The target is an Lrp/AsnC ligand binding domain-containing protein from an unclassified Bartonella.

Target sequence: MKPIFMQLQCVPGKTYEVADMLYTREIVSELYSTSGEFDLLLKIYVAEDKDIGKFLSENVLDIPGIVRSLTTMTFTAF

Starting nanobody, numbered sequentially along its chain: QVQLVESGGGLVQAGGSLRLSCAASGYPLSDYTVGWYRQAPGKERELVAGILWSSGTTYYADSVKGRFTISRDNAKNTVYLQMNSLKPEDTAVYYCAAHKLGYRRERYWGQGTQVTVSS

A model of the two together, with the target as the first chain:
Amino acid sequence: MKPIFMQLQCVPGKTYEVADMLYTREIVSELYSTSGEFDLLLKIYVAEDKDIGKFLSENVLDIPGIVRSLTTMTFTAF
Amino acid sequence: QVQLVESGGGLVQAGGSLRLSCAASGYPLSDYTVGWYRQAPGKERELVAGILWSSGTTYYADSVKGRFTISRDNAKNTVYLQMNSLKPEDTAVYYCAAHKLGYRRERYWGQGTQVTVSS
Repeated sequence: MKPIFMQLQCVPGKTYEVADMLYTREIVSELYSTSGEFDLLLKIYVAEDKDIGKFLSENVLDIPGIVRSLTTMTFTAF
Repeated sequence: QVQLVESGGGLVQAGGSLRLSCAASGYPLSDYTVGWYRQAPGKERELVAGILWSSGTTYYADSVKGRFTISRDNAKNTVYLQMNSLKPEDTAVYYCAAHKLGYRRERYWGQGTQVTVSS
């Protein structure tokens, strides 16, 4: 099972609320606040037989307070 | 260390209502995000409803929206799950859990309370 990374930009003042919901849903293996264009960095494992786009839409992107996201798929771990 | 005790489970007919309680000792629940989770036999635990520490915002799984309501009574140090219009598929052990974000990530679980909805 390979990780997926997401970066989230949040509505100003909503970053902790978004982070709290992600943690409450038990879906992130790692979660960090970040500087730059994005506010949060997530590491998520999705079962290989699941539709990744649907999973992310239903479990991450439906959280109020997210402005935009960037998803990075991984292929080979070194 | 937070100790959580669930109560209010039982057997109820489809269409009925139950109110679950999650009472805490040790620390005030107002300092924690509280979630209600459920686990049916042979299934993975799922989040049903939550109330966030950071804002007091509530969350509900799609399967329970409009039927379940989470609320907090800080004077009693208790979080409730009001469950209306119960269906057989709501049958599960219901757990409350409390957690904080931060470098000292803590999550505490109750023992669970059985809810059985008969048709």

All structures and effects described here come from computation, not from experiment.

Binder residue S54 in CDR2 grazes target Y16, E17 and D20, its neighbor T57 hydrogen-bonds to target E17, and L101 in CDR3 rests on target A19, D20 and Y23. Do S54K, T57Y and L101W together weaken or strengthen the predicted grip? They weaken it, and the starting design remains the baseline. The variant has no reliable pose. Each new side chain is larger, so crowding is possible, but no single mutation can be blamed.

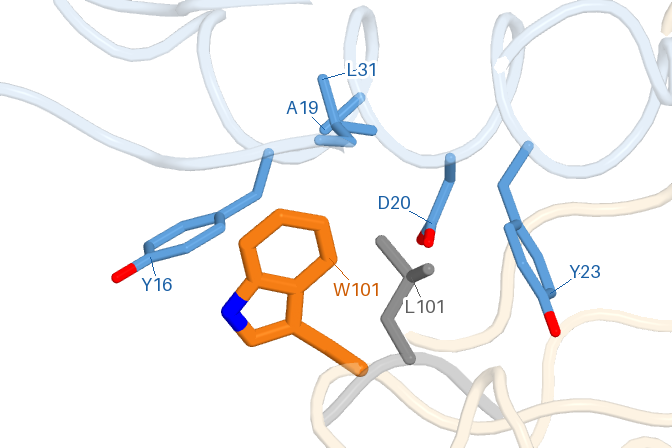
L101W beside target Y16, A19, D20, Y23 and L31, with the old side chain gray, the new one orange and the target's residues blue. Each close-up shows one of several predicted models, with close polar atoms joined by dashes; the text counts only contacts that most of the models share.

Binder S55 hydrogen-bonds to target E17, while R107 lies against target Y23, bonds to its backbone and forms a salt bridge with E26. Do S55I and R107Q, combined with L101E, compromise predicted binding? Yes, severely, and no dependable pose emerges. The chemistry suggests why: isoleucine has no hydroxyl, glutamine has no positive charge, and glutamate would bring a negative charge close to target D20.

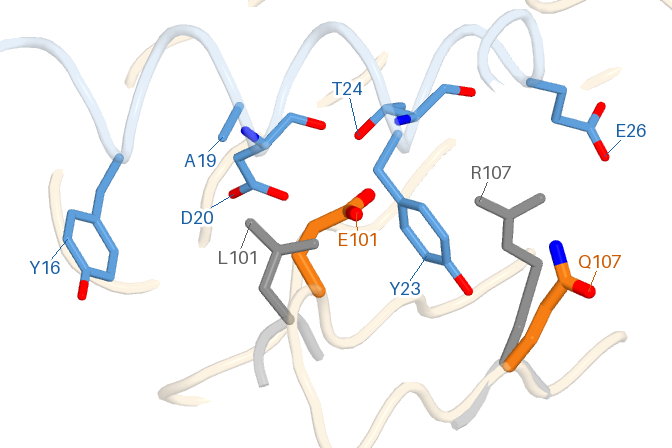
L101E and R107Q, laid onto the earlier pose, near target Y16, A19, D20, Y23, T24 and E26.

Binder W53 only brushes target D20, T57 bonds to target E17, and Y103 makes no lasting contact. Is the nanobody predicted to bind worse after W53V, T57S and Y103E? No, it binds better in the model, and this variant becomes the baseline. The mutated positions keep much the same contacts, but binder S54 now touches target Y16 and D20 and hydrogen-bonds to D20. Smaller neighbors may let the loop settle closer.

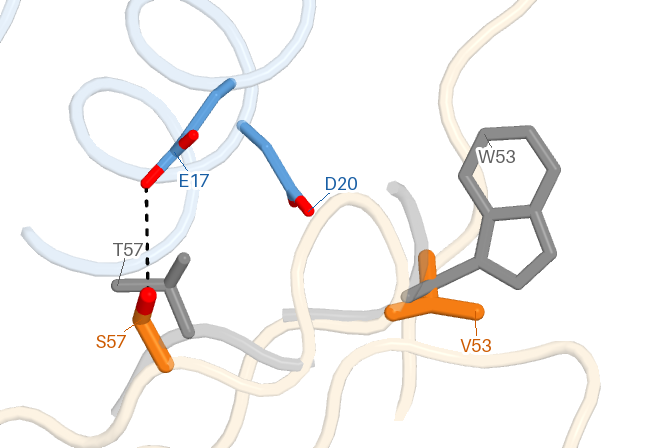
T57S and W53V near target E17 and D20.

In CDR1, binder T33 hydrogen-bonds to target D20 and sits against D20 and T24. Does T33Y loosen or tighten the modelled grip? It loosens it greatly, leaving no trustworthy pose. This mutation stands alone, so the loss is its own. Tyrosine also has a hydroxyl, but carries it at the far end of a ring that probably cannot fit so close to the target's helix.

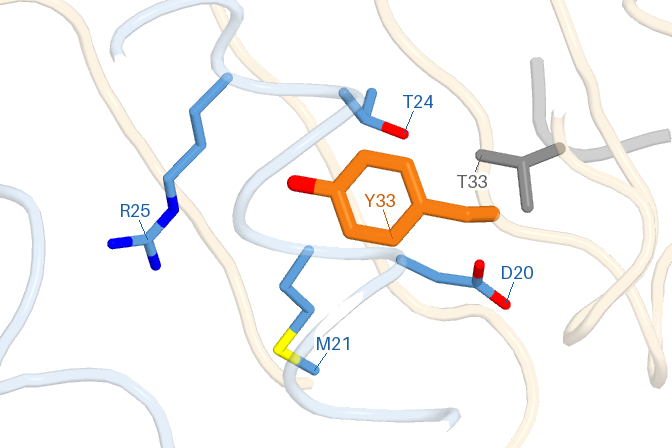
T33Y beside target D20, M21, T24 and R25.

Binder V53 skims target D20, and S54 bonds to D20 while touching Y16 and E17. Binder L101 covers target Y16, A19, D20 and Y23, with a backbone hydrogen bond to Y16. Do V53P, S54G and L101Q compromise predicted binding relative to the baseline? Yes, they do. G54 loses steady contact, and Q101 bonds to target D20 but leaves A19 and Y23. The new polar contact may be poor compensation for leucine's nonpolar packing, though the altered CDR2 could also be responsible.

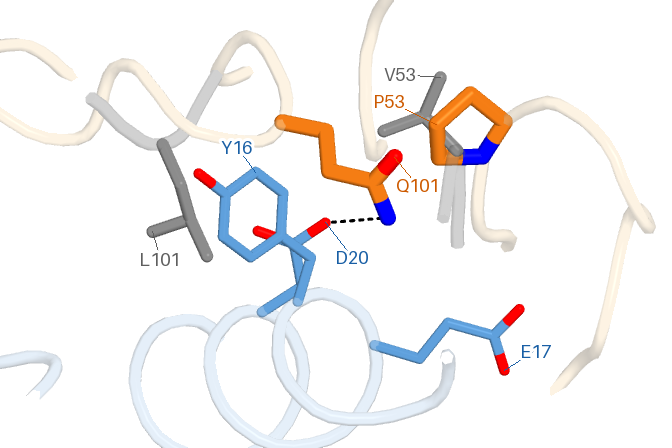
L101Q and V53P near target Y16, E17 and D20, with the old binder laid onto the new pose.

Binder H99 in CDR3 hydrogen-bonds to target D20 and lies against Y23 and T24. Is the design a worse binder after H99S? No, it is predicted to bind better, and it becomes the baseline. Serine keeps only the contact with target Y23, so the contacts do not explain the gain. The histidine's hydrogen bond is evidently dispensable in this setting.

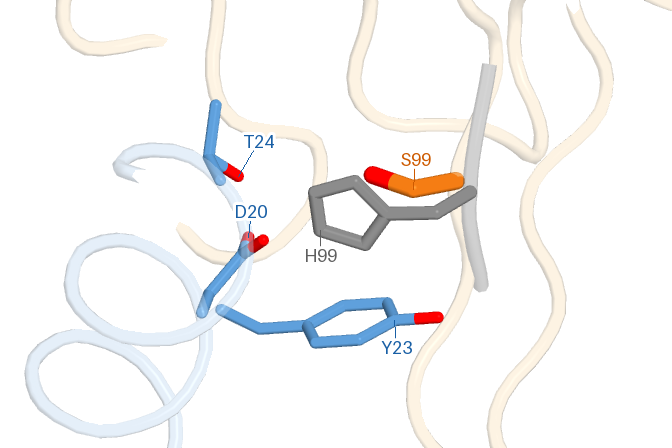
H99S beside target D20, Y23 and T24.

Binder L52 nestles against target D20 and M21, S54 bonds to D20, and L101 still spans target Y16, A19, D20 and Y23. Do L52R, S54V and L101Y weaken or strengthen the predicted grip? They weaken it sharply, and the variant cannot be placed with confidence. Replacing both leucines with larger, more polar residues may spoil a close fit, and valine also removes the hydroxyl at position 54.

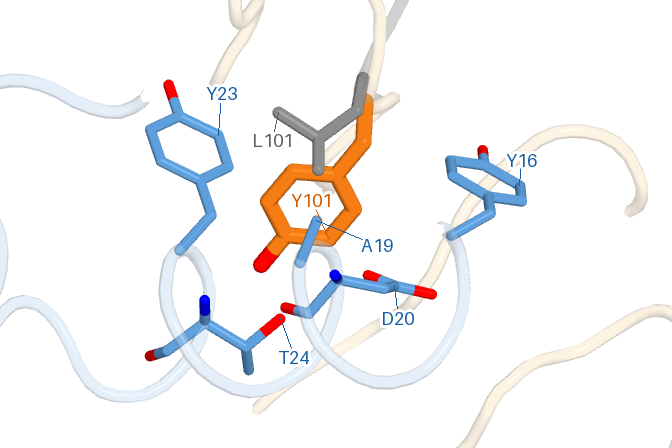
L101Y, laid onto the earlier pose, near target Y16, A19, D20, Y23 and T24.

Binder V53 makes only glancing contact with target Y16 and D20. Does V53Q compromise computed binding? Yes, it does. Glutamine still just grazes D20, and binder R107 even regains its salt bridge with target E26, so the contacts offer no clear reason. Position 53 may matter more for the shape of its loop than for what it touches.

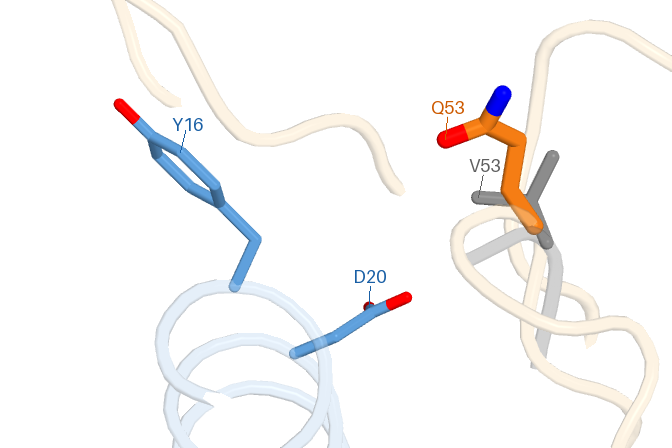
V53Q near target Y16 and D20.

Consider again the lightly touching V53, along with S54, bonded to target D20, and L101, spread from target Y16 to Y23. Is the nanobody predicted to bind worse after V53A, S54T and L101R? Yes, much worse. A53 and T54 make no steady contact. R101 forms a salt bridge with target D20 and still touches Y16, but abandons A19 and Y23. As with glutamine, a polar link to D20 does not rescue a variant that gives up this packing.

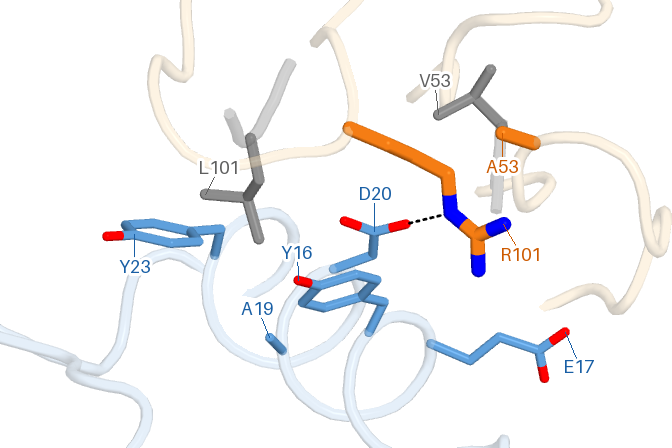
L101R and V53A near target Y16, E17, A19, D20 and Y23.

Binder Y59 leans on target M21, and binder R105 on target Y23. Do Y59Q and R105T weaken or strengthen the modelled grip? They strengthen it, and both enter the baseline. Q59 keeps the M21 contact and adds a hydrogen bond to target R25, while T105 still meets Y23. Binder R107 recovers its salt bridge with target E26, though T33 and S54 shed some packing. Glutamine's flexible amide plausibly suits the arginine better than a rigid ring does.

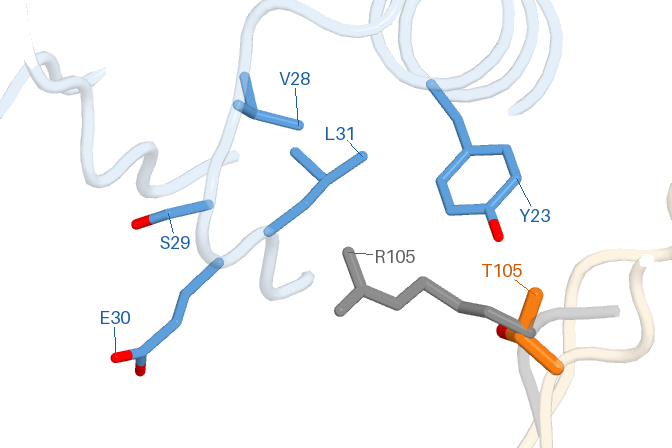
R105T near target Y23, V28, S29, E30 and L31.

Binder Q59 now engages target M21 and R25, T105 touches target Y23, and E103 has no steady partner. Does restoring the original residues with Q59Y, E103Y and T105R compromise predicted binding? Yes, it does. R105 adds a hydrogen bond to the backbone of target S29, and Y103 stays out of contact, but Y59 lacks the bond to R25. That loss may outweigh the contacts gained.

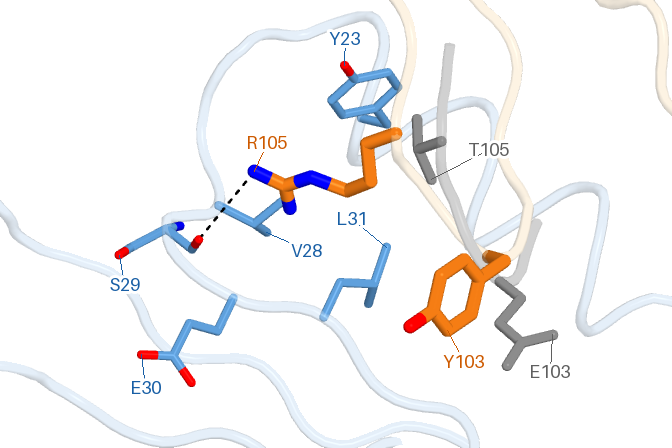
T105R and E103Y, shown with target Y23, V28, S29, E30 and L31.

Binder S55 offers its hydroxyl to target E17. Is the design a worse binder after S55T? No, it is predicted to bind about the same, and the baseline keeps serine. Threonine only brushes E17, so this hydrogen bond seems to contribute little, perhaps because binder S57 can serve the same glutamate.

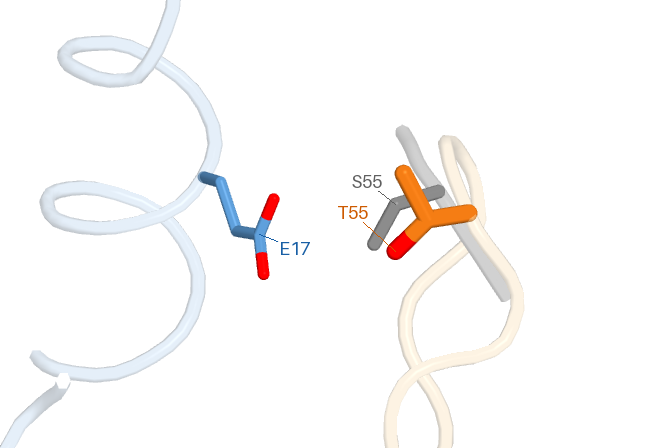
S55T beside target E17.

Binder S54 by now only skims target E17 and D20, S99 touches target Y23, and E106 has no lasting contact. Do S54N, S99H and E106R loosen or tighten the predicted grip? They tighten it, and all are carried forward. H99 again bonds to target D20 and meets Y23 and T24, R106 grazes Y23, and N54 makes no steady contact. Binder Q59 and R107 gain hydrogen bonds to the backbone of target M21 and Y23, respectively. Swapping a negative charge for a positive one may suit this acidic surface. Since serine earlier outperformed histidine at 99, either the setting matters or the other mutations supply the gain.

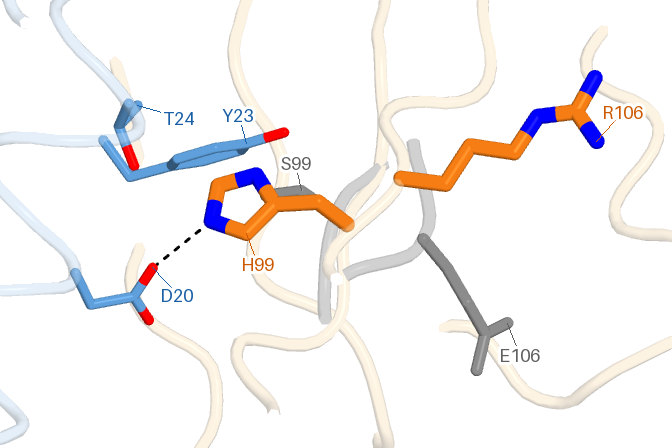
S99H and E106R near target D20, Y23 and T24.

Binder T33 bonds to and presses on target D20, L52 covers target E17, D20 and M21, and S57 bonds to E17. Do T33S, L52S and S57Y compromise modelled binding? Yes, they do. S33 keeps the hydrogen bond without the packing, S52 hardly reaches D20, and Y57 trades the E17 bond for contact with M21. Binder Q59 also loses its bond to the M21 backbone. The serines probably leave gaps that the tyrosine cannot make up for.

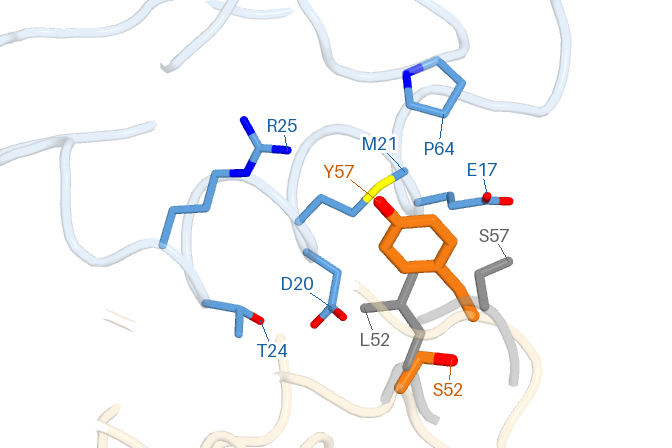
S57Y and L52S near target E17, D20, M21, T24, R25 and P64.

Binder Q59 bonds to target R25 and the M21 backbone, H99 bonds to target D20, and T105 rests on target Y23. Is the nanobody predicted to bind worse after Q59Y, H99F and T105R? Yes, far worse. Y59 and F99 touch the target but make none of those hydrogen bonds, and binder S57 loses its bond to target E17. R105 reaches target L31 and bonds to its backbone, which apparently cannot offset the losses along the helix.

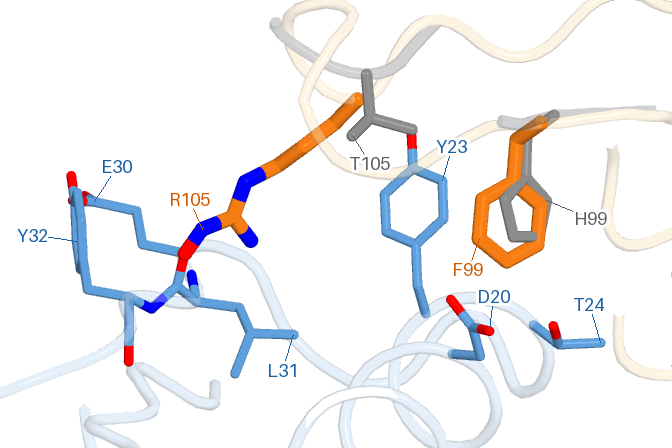
H99F and T105R near target D20, Y23, T24, E30, L31 and Y32.

Now leave H99 in place, and change only Q59, bonded to target M21 and R25, and T105, resting on target Y23. Do Q59Y and T105R weaken or strengthen the computed grip? They weaken it greatly, so phenylalanine at 99 is not needed for a large loss. Y59 lies against M21 and R25 without bonding to either, and R105 finds no steady contact. A new hydrogen bond from binder H99 to target T24 does not compensate.

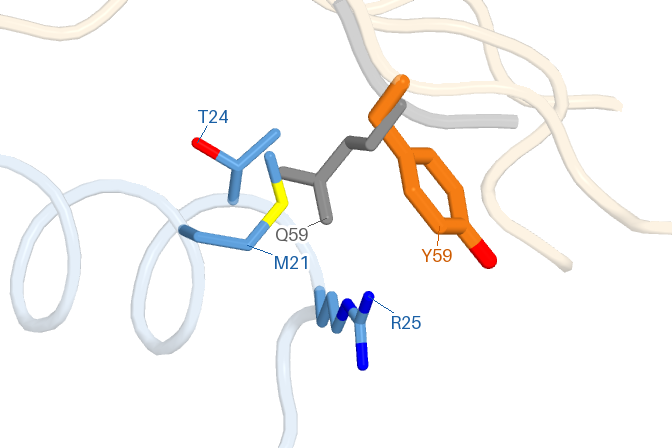
Q59Y beside target M21, T24 and R25.

Take binder Q59 by itself, with its hydrogen bonds to target R25 and the M21 backbone. Does Q59Y alone compromise predicted binding? Yes, though less than it does alongside T105R. Tyrosine again supplies packing without the bonds, which supports the inference that glutamine's amide is what counts here. The milder loss also suggests that threonine is preferable to arginine at 105, at least when 59 is tyrosine.

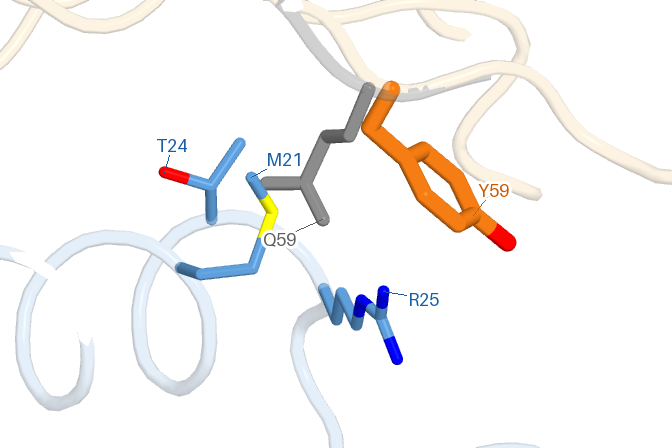
Q59Y on its own, near target M21, T24 and R25.

Binder R106 has only a faint contact with target Y23. Is the design a worse binder after R106T? No, its predicted binding is about the same, and the baseline keeps arginine. Threonine grazes Y23 just as lightly. A positive charge at 106 therefore seems unnecessary, and if E106R helped earlier, it may have done so by removing the glutamate.

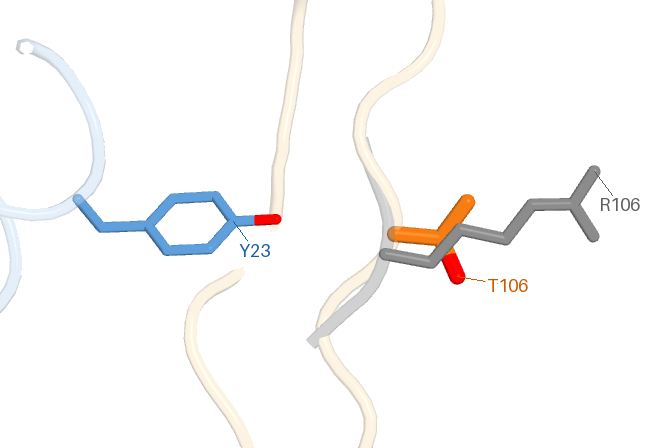
R106T near target Y23.

The best design overall is the baseline that emerged from S54N, S99H and E106R. It differs from the start by W53V, S54N, T57S, Y59Q, Y103E, R105T and E106R, has a confidently modelled interface, and is predicted to bind far better.

Final sequence: QVQLVESGGGLVQAGGSLRLSCAASGYPLSDYTVGWYRQAPGKERELVAGILVNSGSTQYADSVKGRFTISRDNAKNTVYLQMNSLKPEDTAVYYCAAHKLGERTRRYWGQGTQVTVSS

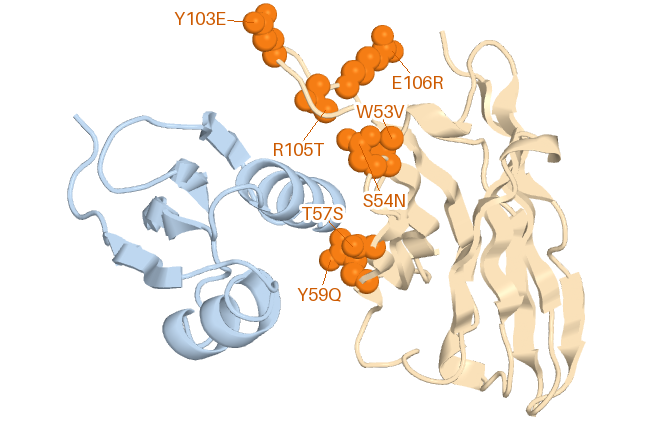
The whole final complex, with the target pale blue, the binder pale orange and the side chains that differ from the start as orange spheres.

The predictions favor a binder that fits closely along the target's helix from Y16 to R25 and reaches E26 in the adjoining loop. Around target D20, they favor a compact hydrogen-bonding residue at binder position 33, such as threonine, and leucines at 52 and 101 to cover the neighboring M21, A19 and Y23. Every variant that replaces either leucine fares worse, although always with other mutations present. Histidine at 99 also bonds to D20, but serine works in an earlier setting.

The clearest polar preference is glutamine at binder position 59, bonding to target R25 and the M21 backbone. Small hydroxyl-bearing residues suit 57, facing target E17, and 105, facing target Y23. Target E26 is met by binder R107 and the framework residues R45, Y37 and W109, while framework L47 lies on target T24 and R25. These framework residues were never varied, so their value is inferred from contacts alone. Binder positions 55 and 106 tolerate threonine.

The predictions disfavor tyrosine at binder positions 33 and 59, glutamine at 53, and probably arginine at 105. They also argue against giving up snug nonpolar packing at 101 for an extra hydrogen bond or salt bridge to target D20.